Scientist: The target is a glyoxalase-like domain-containing protein from Actinomycetes: MHKSRIGGIFIDHPATSFEASRAFWAAAMGRTGEQDCDPYFSLGTFSGQIVIELQRLEDDTGPRVHLDVDTDDVDAEADRLETLGARRLRSCDAGRYWQMVDPGGLVFCVIPPHTTDFDEQATRWD

The starting binder is a 90-residue minibinder: SDFLKRLAGLGAIPVVAADRADAEEIAALENLEVLKDEEPNRRYAVMTFKSKEENIEAGKKLVEKLAKSKDKVYRLRAGHLRRVLKKLEQ

Structure prediction before any mutation:
């Protein structure tokens, strides 16, 4: 028994296109933004506490958009998502979160919560 | 909303954690206490100093420490705490 919710939207670009994309999306959203911790640039939040970030990729595998699935049990949520057709790709940050792929090949993350509205907004799974 | 109102009434500033052990680890960075939320599934490290101003100052120091973490989760939590503190100063 655990909970999950979409907690973040990430616009991912390799280094060769990151700065152009950062400038474009800041202007498109009418937001100045601010440097977050490397490799992230924050465009603030959307609809409450859902974060919107630019992420510079270390390799040339993008560009892409990925979602963070916030959860109070990353292993239980990853297991649940695998029964729905997702697949684990990598254990990250010493096991704190999972990188996964959906059935269509879209990469996403399953990660502990980072907002105070998690329990209010999350869906409970049995 | 109701959660933030209750925390403001207690003079506490929330810091998100995955569970109690995680909350205690985060709280130890600034010698803070963990306030157990009466809501069953919430886990918090909270700053329970005597005044709002002291809580905001402790929160800013915690933001600096979390923002330097190699862990993505702690860095995202730093961003969230920073936004909460800005709202409280307004």
């Amino acid at each position: 028994m655990h909970k999950s919710r979409i907690g973040g939207i990430f616009i991912d670009h390799p280094a060769t296109s990151f700065e152009a994309s950062r400038a474009f999306w800041a202007a498109a959203m009418g937001r100045t933004g601010e440097q977050d911790c490397d490799p992230y640039f924050s465009l603030g939040t959307f609809s409450g506490q859902i974060v919107i970030e630019l992420q510079r990729l270390e390799d040339d595998t993008g560009p892409r958009v990925h979602l963070d699935v916030d959860t109070d049990d990353v292993d239980a949520e990853a297991d649940r998502l695998e029964t729905l057709g997702a697949r684990r790709l990598r254990s990250c940050d010493a096991g704190r979160y999972w990188q996964m792929v959906d059935p269509g090949g879209l990469v996403f993350c399953v990660i502990p919560p980072h907002t105070t509205d998690f329990d209010e907004q999350a869906t409970r799974w049995d | 909303s109701d959660f933030l109102k209750r925390l403001a009434g207690l003079g506490a500033i929330p810091v998100v954690a995955a569970d109690r052990a995680d909350a205690e680890e985060i709280a130890a960075l600034e010698n803070l206490e963990v306030l157990k939320d009466e809501e069953p599934n919430r886990r918090y490290a909270v700053m329970t100093f005597k005044s709002k101003e002291e809580n905001i100052e402790a929160g800013k120091k915690l933001v600096e420490k979390l923002a330097k973490s190699k862990d993505k989760v702690y860095r995202l939590r730093a961003g969230h705490l920073r936004r909460v503190l800005k709202k409280l100063e307004q």

Where do they meet?

Colleague: Mostly along binder helix 4, which lies across target strands and the loop from Pro112 to Thr116. Binder Val16, on strand 1, also rests on that loop. All structures and outcomes here are computed, with no affinity measured.

Scientist: Taking that design as the reference, what does K72G/K86N do?

Colleague: It is expected to reduce affinity, and its placement is uncertain. In helix 4, Lys86 only grazes the target, but Lys72 packs against target Tyr40, Tyr97 and Ile111 and pairs with Asp68. Glycine's missing side chain is the likelier culprit.

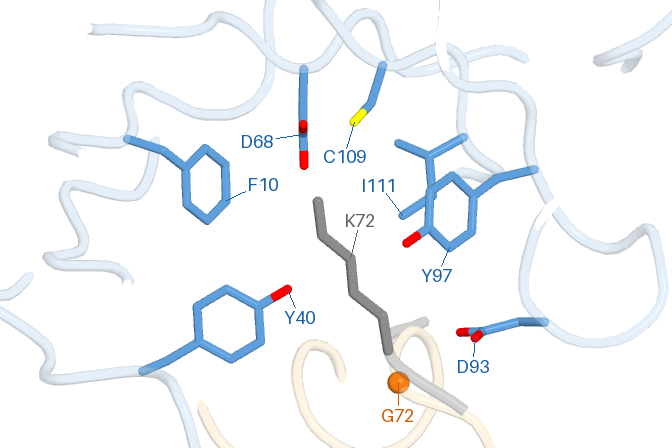
K72G overlaid on the reference pose near target Tyr40, Asp68 and Tyr97, with the old side chain gray, the new orange and target residues blue. In every panel, a dashed line is a polar contact in that particular model; some don't hold up in repeat predictions, and the text doesn't count them.

Scientist: And A67E/H80K/R82F?

Colleague: Predicted affinity falls, with no reliable pose. Binder Ala67 and Arg82 are peripheral, whereas His80 hydrogen-bonds to target Thr116. Lysine may not reproduce that, though no mutation is isolated.

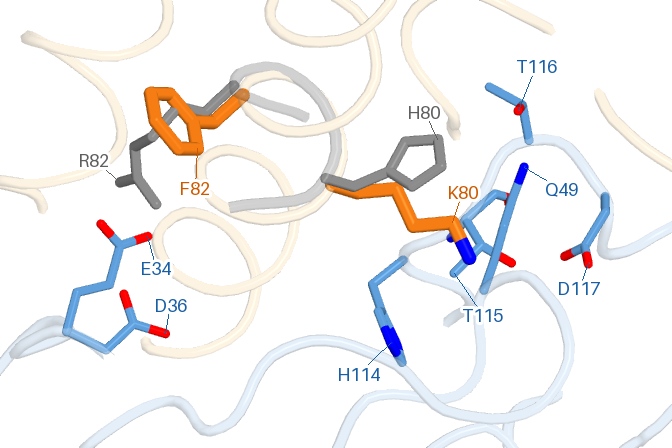
H80K and R82F overlaid on the reference pose near target Glu34 and Thr116.

Scientist: What about R75S?

Colleague: This is expected to enhance affinity greatly, and becomes the reference. Arg75, in helix 4, simply leans on target Cys37; serine also hydrogen-bonds to its backbone. Binder Arg43 gains a salt bridge to target Asp72, and binder Tyr44 replaces His80 against the target's Thr116 backbone. The smaller residue may let the binder settle better.

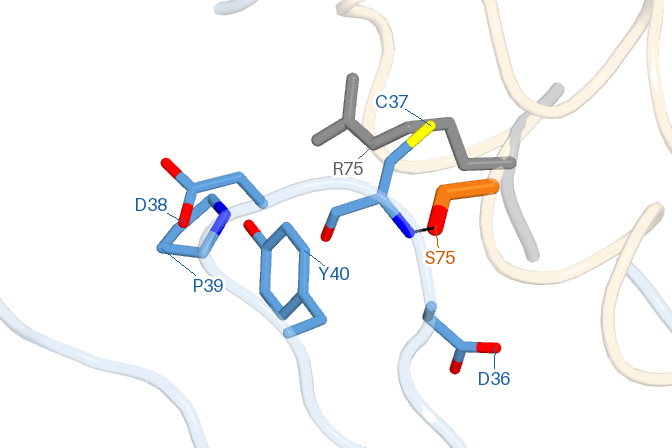
R75S beside target Asp36 and Cys37.

Scientist: How does S1D/V73Y/R83V fare?

Colleague: A large drop in affinity is expected, and the pose is unresolved. Binder Val73 nestles against target Arg96, Ile111 and Pro112, where tyrosine could be too bulky. Shortening binder Arg83, which touches target Thr45, may also matter.

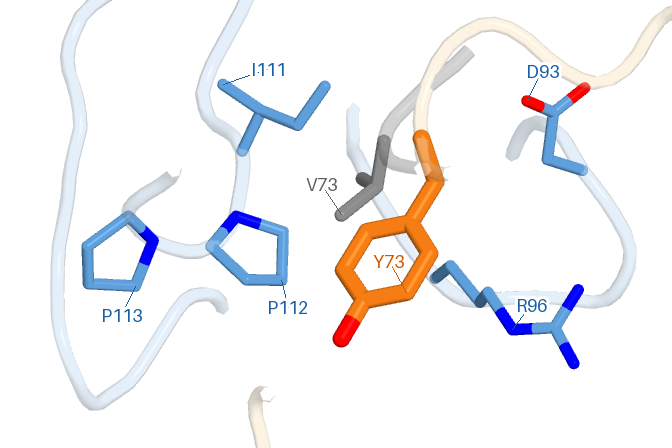
V73Y near target Arg96, Ile111 and Pro112.

Scientist: What happens with G79F?

Colleague: It is expected to reduce affinity. Gly79, in helix 4, hardly reaches the target, while phenylalanine meets target Gly44, Thr45 and Val51. However, binder Tyr44 leaves target Thr116, and binder Lys72 leaves target Ile111. The ring may gain its contacts by shifting the binder.

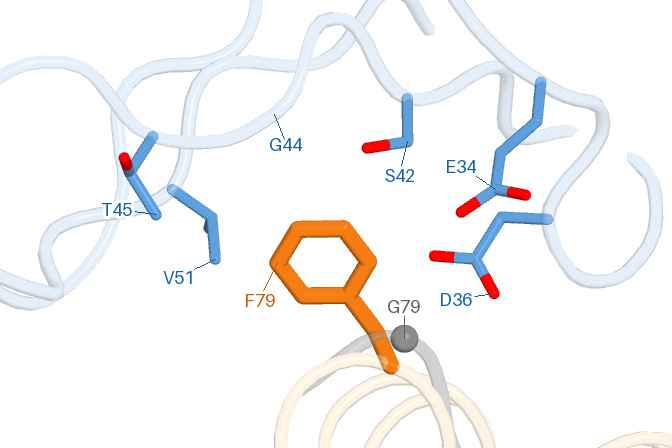
G79F near target Gly44, Thr45 and Val51.

Scientist: And Y44E, on strand 3?

Colleague: Modelled affinity declines. Binder Tyr44's packing and hydrogen bond with target Thr116 disappear, and glutamate sits near target Asp119, probably repelling it. Binder Arg43's salt bridge goes too.

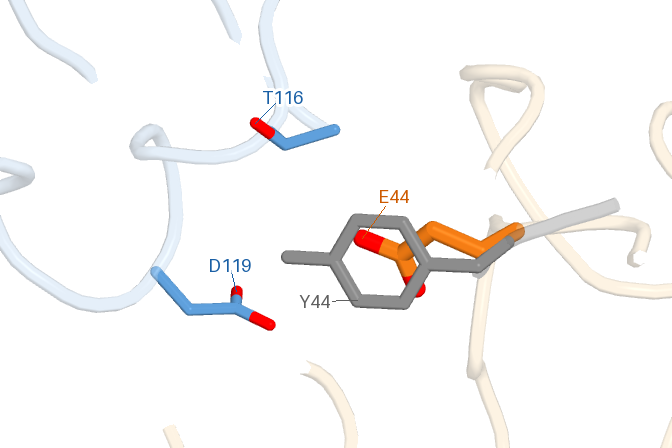
Y44E near target Thr116 and Asp119.

Scientist: What about A67M/L76Q/R83H?

Colleague: Affinity is expected to fall sharply, with no dependable placement. Binder Leu76 lies against target Phe10, Glu53 and His114. Polar glutamine may suit that partly aromatic surface poorly, but the other mutations could contribute.

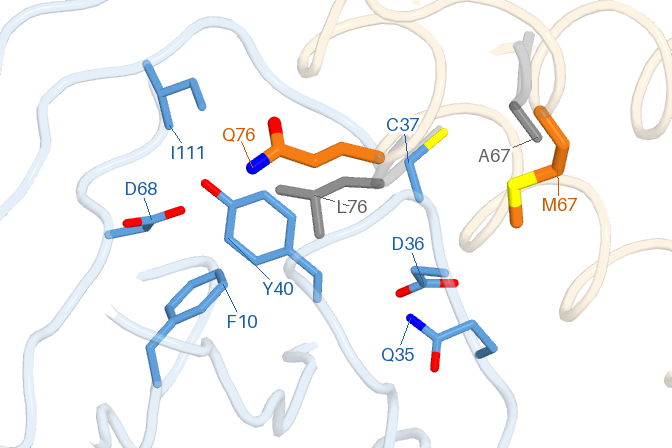
L76Q and A67M overlaid on the reference pose near target Phe10 and Cys37.

Scientist: How does P40T/A67S/K72R compare?

Colleague: It is expected to enhance affinity substantially, so all three mutations carry forward. Binder Arg72 keeps lysine's packing on target Tyr40, Tyr97 and Ile111, but pairs with Glu53 instead of Asp68. In a binder loop, Thr40 reaches target Asp119, which proline did not, while Ser67 stays marginal. Binder Asp22 and Glu25 gain salt bridges to target Arg96, although the Arg43 bridge and Tyr44 hydrogen bond are lost. The credit cannot be divided.

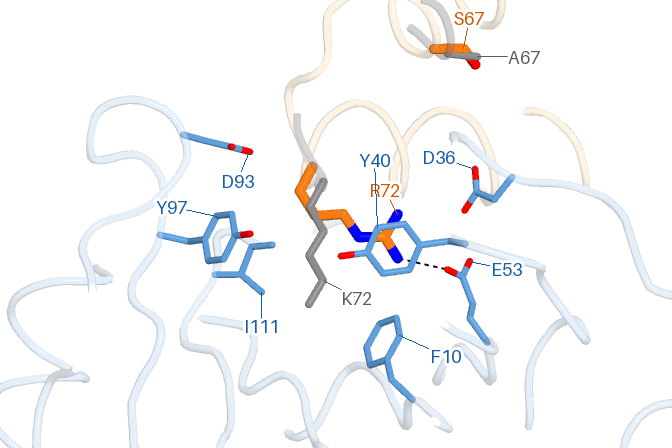
K72R and A67S with target Asp36, Tyr40, Glu53 and Tyr97.

Scientist: What does V16G do?

Colleague: It is expected to reduce affinity severely. Binder Val16 covers target Pro113, His114 and Thr115; glycine makes no lasting contact, and binder Ala18 slips off that proline. Valine probably both supports the target loop and steadies its own strand.

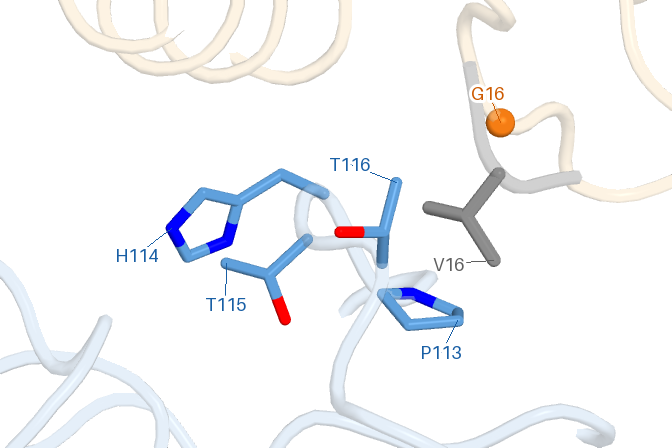
V16G beside target Pro113, His114 and Thr115.

Scientist: And A18D/D71P/R72F?

Colleague: Predicted affinity is much lower. Binder Phe72 keeps arginine's packing but cannot pair with target Glu53, and binder Pro71 forfeits aspartate's salt bridge to target Arg96. Binder residue 18 moves from target Asp72 and Pro113 to Pro112. Lost charge pairing is a plausible cause.

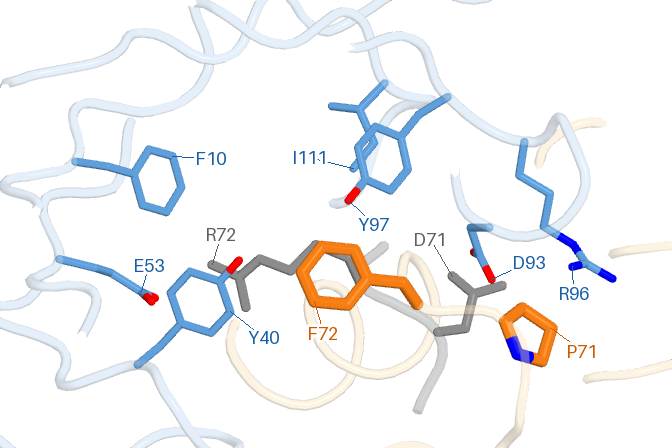
R72F and D71P near target Glu53, Arg96 and Tyr97.

Scientist: What about R42Y/S75E/L76A?

Colleague: A steep loss of affinity is expected. Arg42, on binder strand 3, bridges target Asp72 and Asp119, whereas tyrosine finds no stable partner. Binder Glu75 lacks serine's hydrogen bond to target Asp36 and brings like charge toward it. Binder Ala76 still touches target His114.

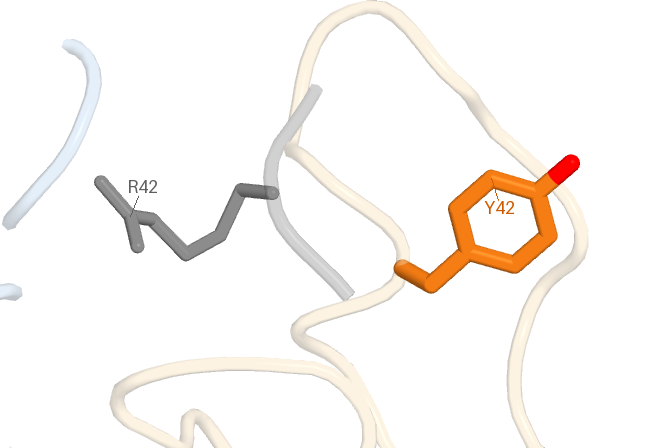
R42Y with the earlier binder overlaid on the new pose, and no target residue near enough to draw.

Scientist: How about R77E/H80R?

Colleague: That is expected to reduce affinity markedly, and no clear pose emerges. Binder Arg77 hydrogen-bonds to the backbone of target Pro113, and His80 touches target Gln49 and Thr115. Glutamate might suit nearby target Arg96, but cannot donate that hydrogen bond.

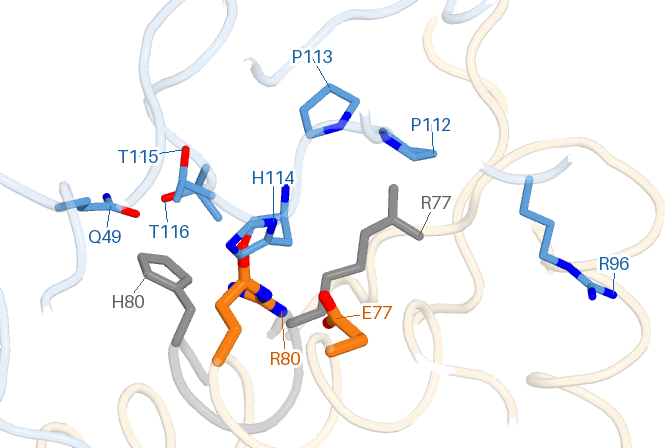
H80R and R77E near target Gln49, Pro113 and Thr115.

Scientist: And R72M/R82P?

Colleague: Computed affinity drops heavily, leaving the binder's position doubtful. Both mutations remove salt bridges, to target Glu53 and Glu34 respectively, and proline may also distort helix 4.

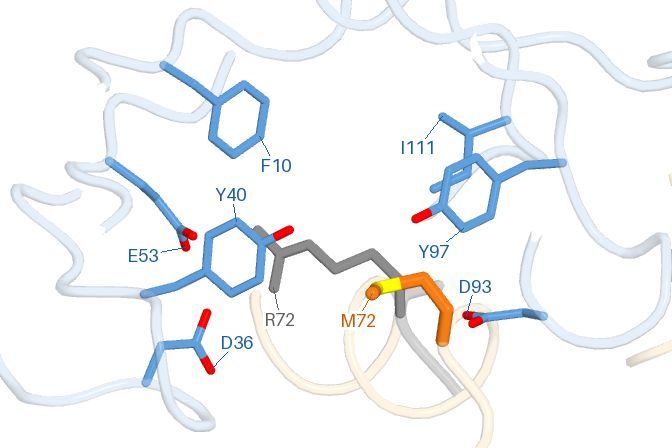
R72M overlaid on the reference pose near target Tyr40, Glu53 and Tyr97.

Scientist: What comes of A18Y/R42I/L76Y?

Colleague: The candidate is expected to reduce affinity greatly. Both tyrosines add packing and hydrogen bonds: binder Tyr18 to the backbone of target Val74, and Tyr76 to target Asp68. Binder Ile42 still touches target Phe118 and Asp119 but loses arginine's salt bridges, which may outweigh those gains.

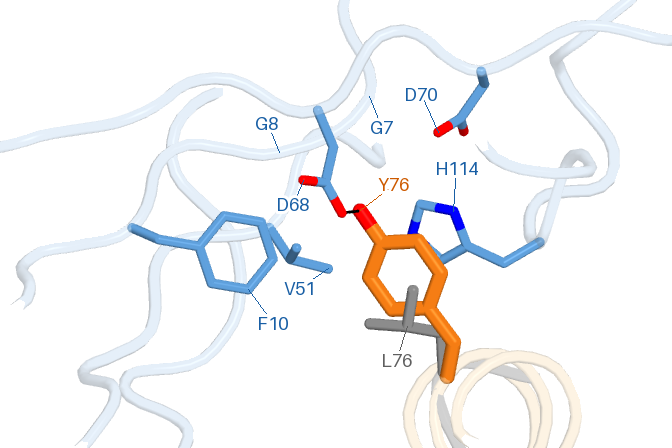
L76Y among target Phe10, Val51, Asp68 and His114.

Scientist: What about L4N, in helix 1?

Colleague: Much weaker binding is predicted, without a trustworthy pose. Binder Leu4 touches only target Thr116, which hardly explains so large an effect. Asparagine might also unsettle the binder's own fold.

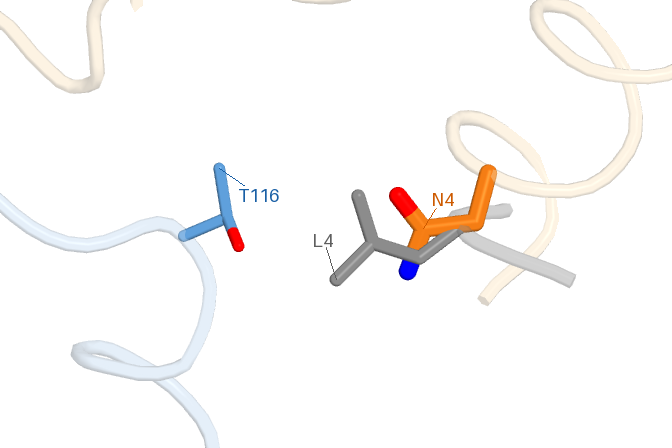
L4N beside target Thr116.

Scientist: And D2S/Y74N?

Colleague: This is expected to enhance affinity, and becomes the reference. Binder residue 2 has no persistent contact either way, and residue 74 only brushes target Arg96 before and after. Binder Glu25 even loses its salt bridge, so the contacts do not explain the gain.

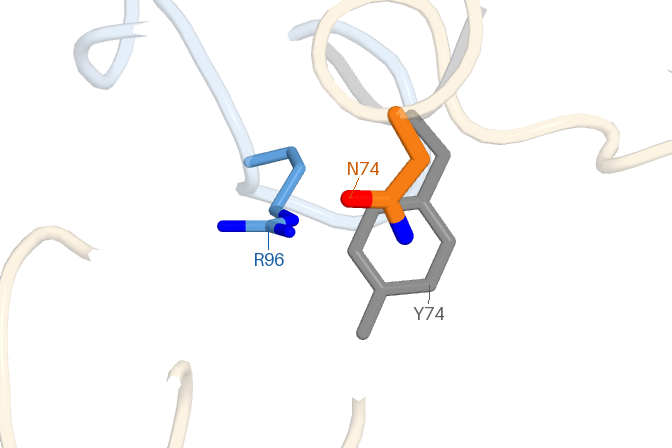
Y74N near target Arg96.

Scientist: How does R42Y/N74E/R77Y do?

Colleague: Expected affinity falls steeply, and the pose is uncertain. Binder Asn74 is marginal, but replacing Arg42 removes the charge that pairs with target Asp72 and Asp119, and replacing Arg77 endangers the hydrogen bond to target Pro113. Either could be responsible.

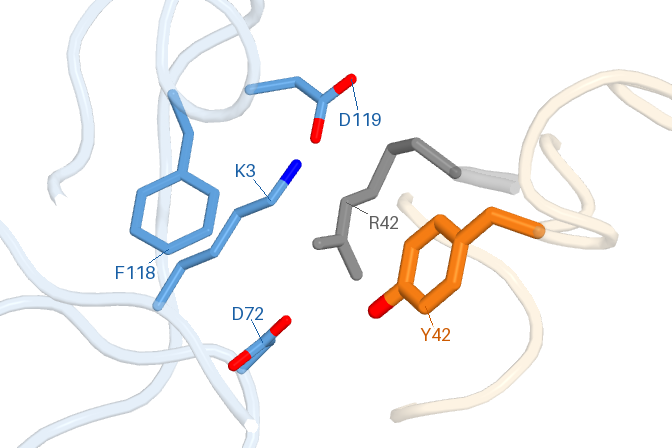
R42Y near target Asp72, Phe118 and Asp119.

Scientist: Which design comes out best overall?

Colleague: The one carrying D2S/P40T/A67S/K72R/Y74N/R75S, with a confidently modelled interface and far higher expected affinity than the start: SSFLKRLAGLGAIPVVAADRADAEEIAALENLEVLKDEETNRRYAVMTFKSKEENIEAGKKLVEKLSKSKDRVNSLRAGHLRRVLKKLEQ

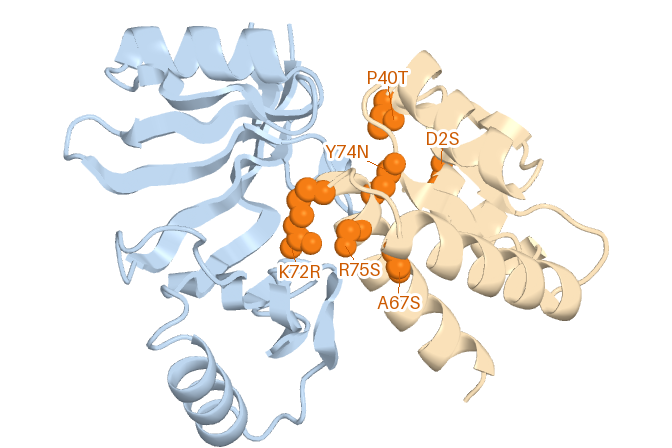
The final complex, with the target pale blue, the binder pale orange and side chains differing from the start as orange spheres.

Scientist: So what does this target want from a binder?

Colleague: On the clearest evidence, the predictions favor small, polar serine at binder position 75, beside target Asp36 and Cys37, valine at 16 against the target's Pro113 loop, and leucine at 4. They disfavor phenylalanine at 79 and an acid at 44.

Combined mutations suggest the rest. Binder position 72 suits a long, positive side chain against target Tyr40, Tyr97 and Ile111, although its Glu53 bridge is absent from the final model. Binder Val73 and Leu76 supply modestly sized hydrophobic packing, while Arg77 and His80 hold the target loop. Around these, binder Arg42 pairs with target Asp72 and Asp119, binder Arg82 with target Glu34, and binder Asp22 and Asp71 with target Arg96. The predictions favor keeping those charges and avoiding bulky replacements that add contacts at the expense of existing ones.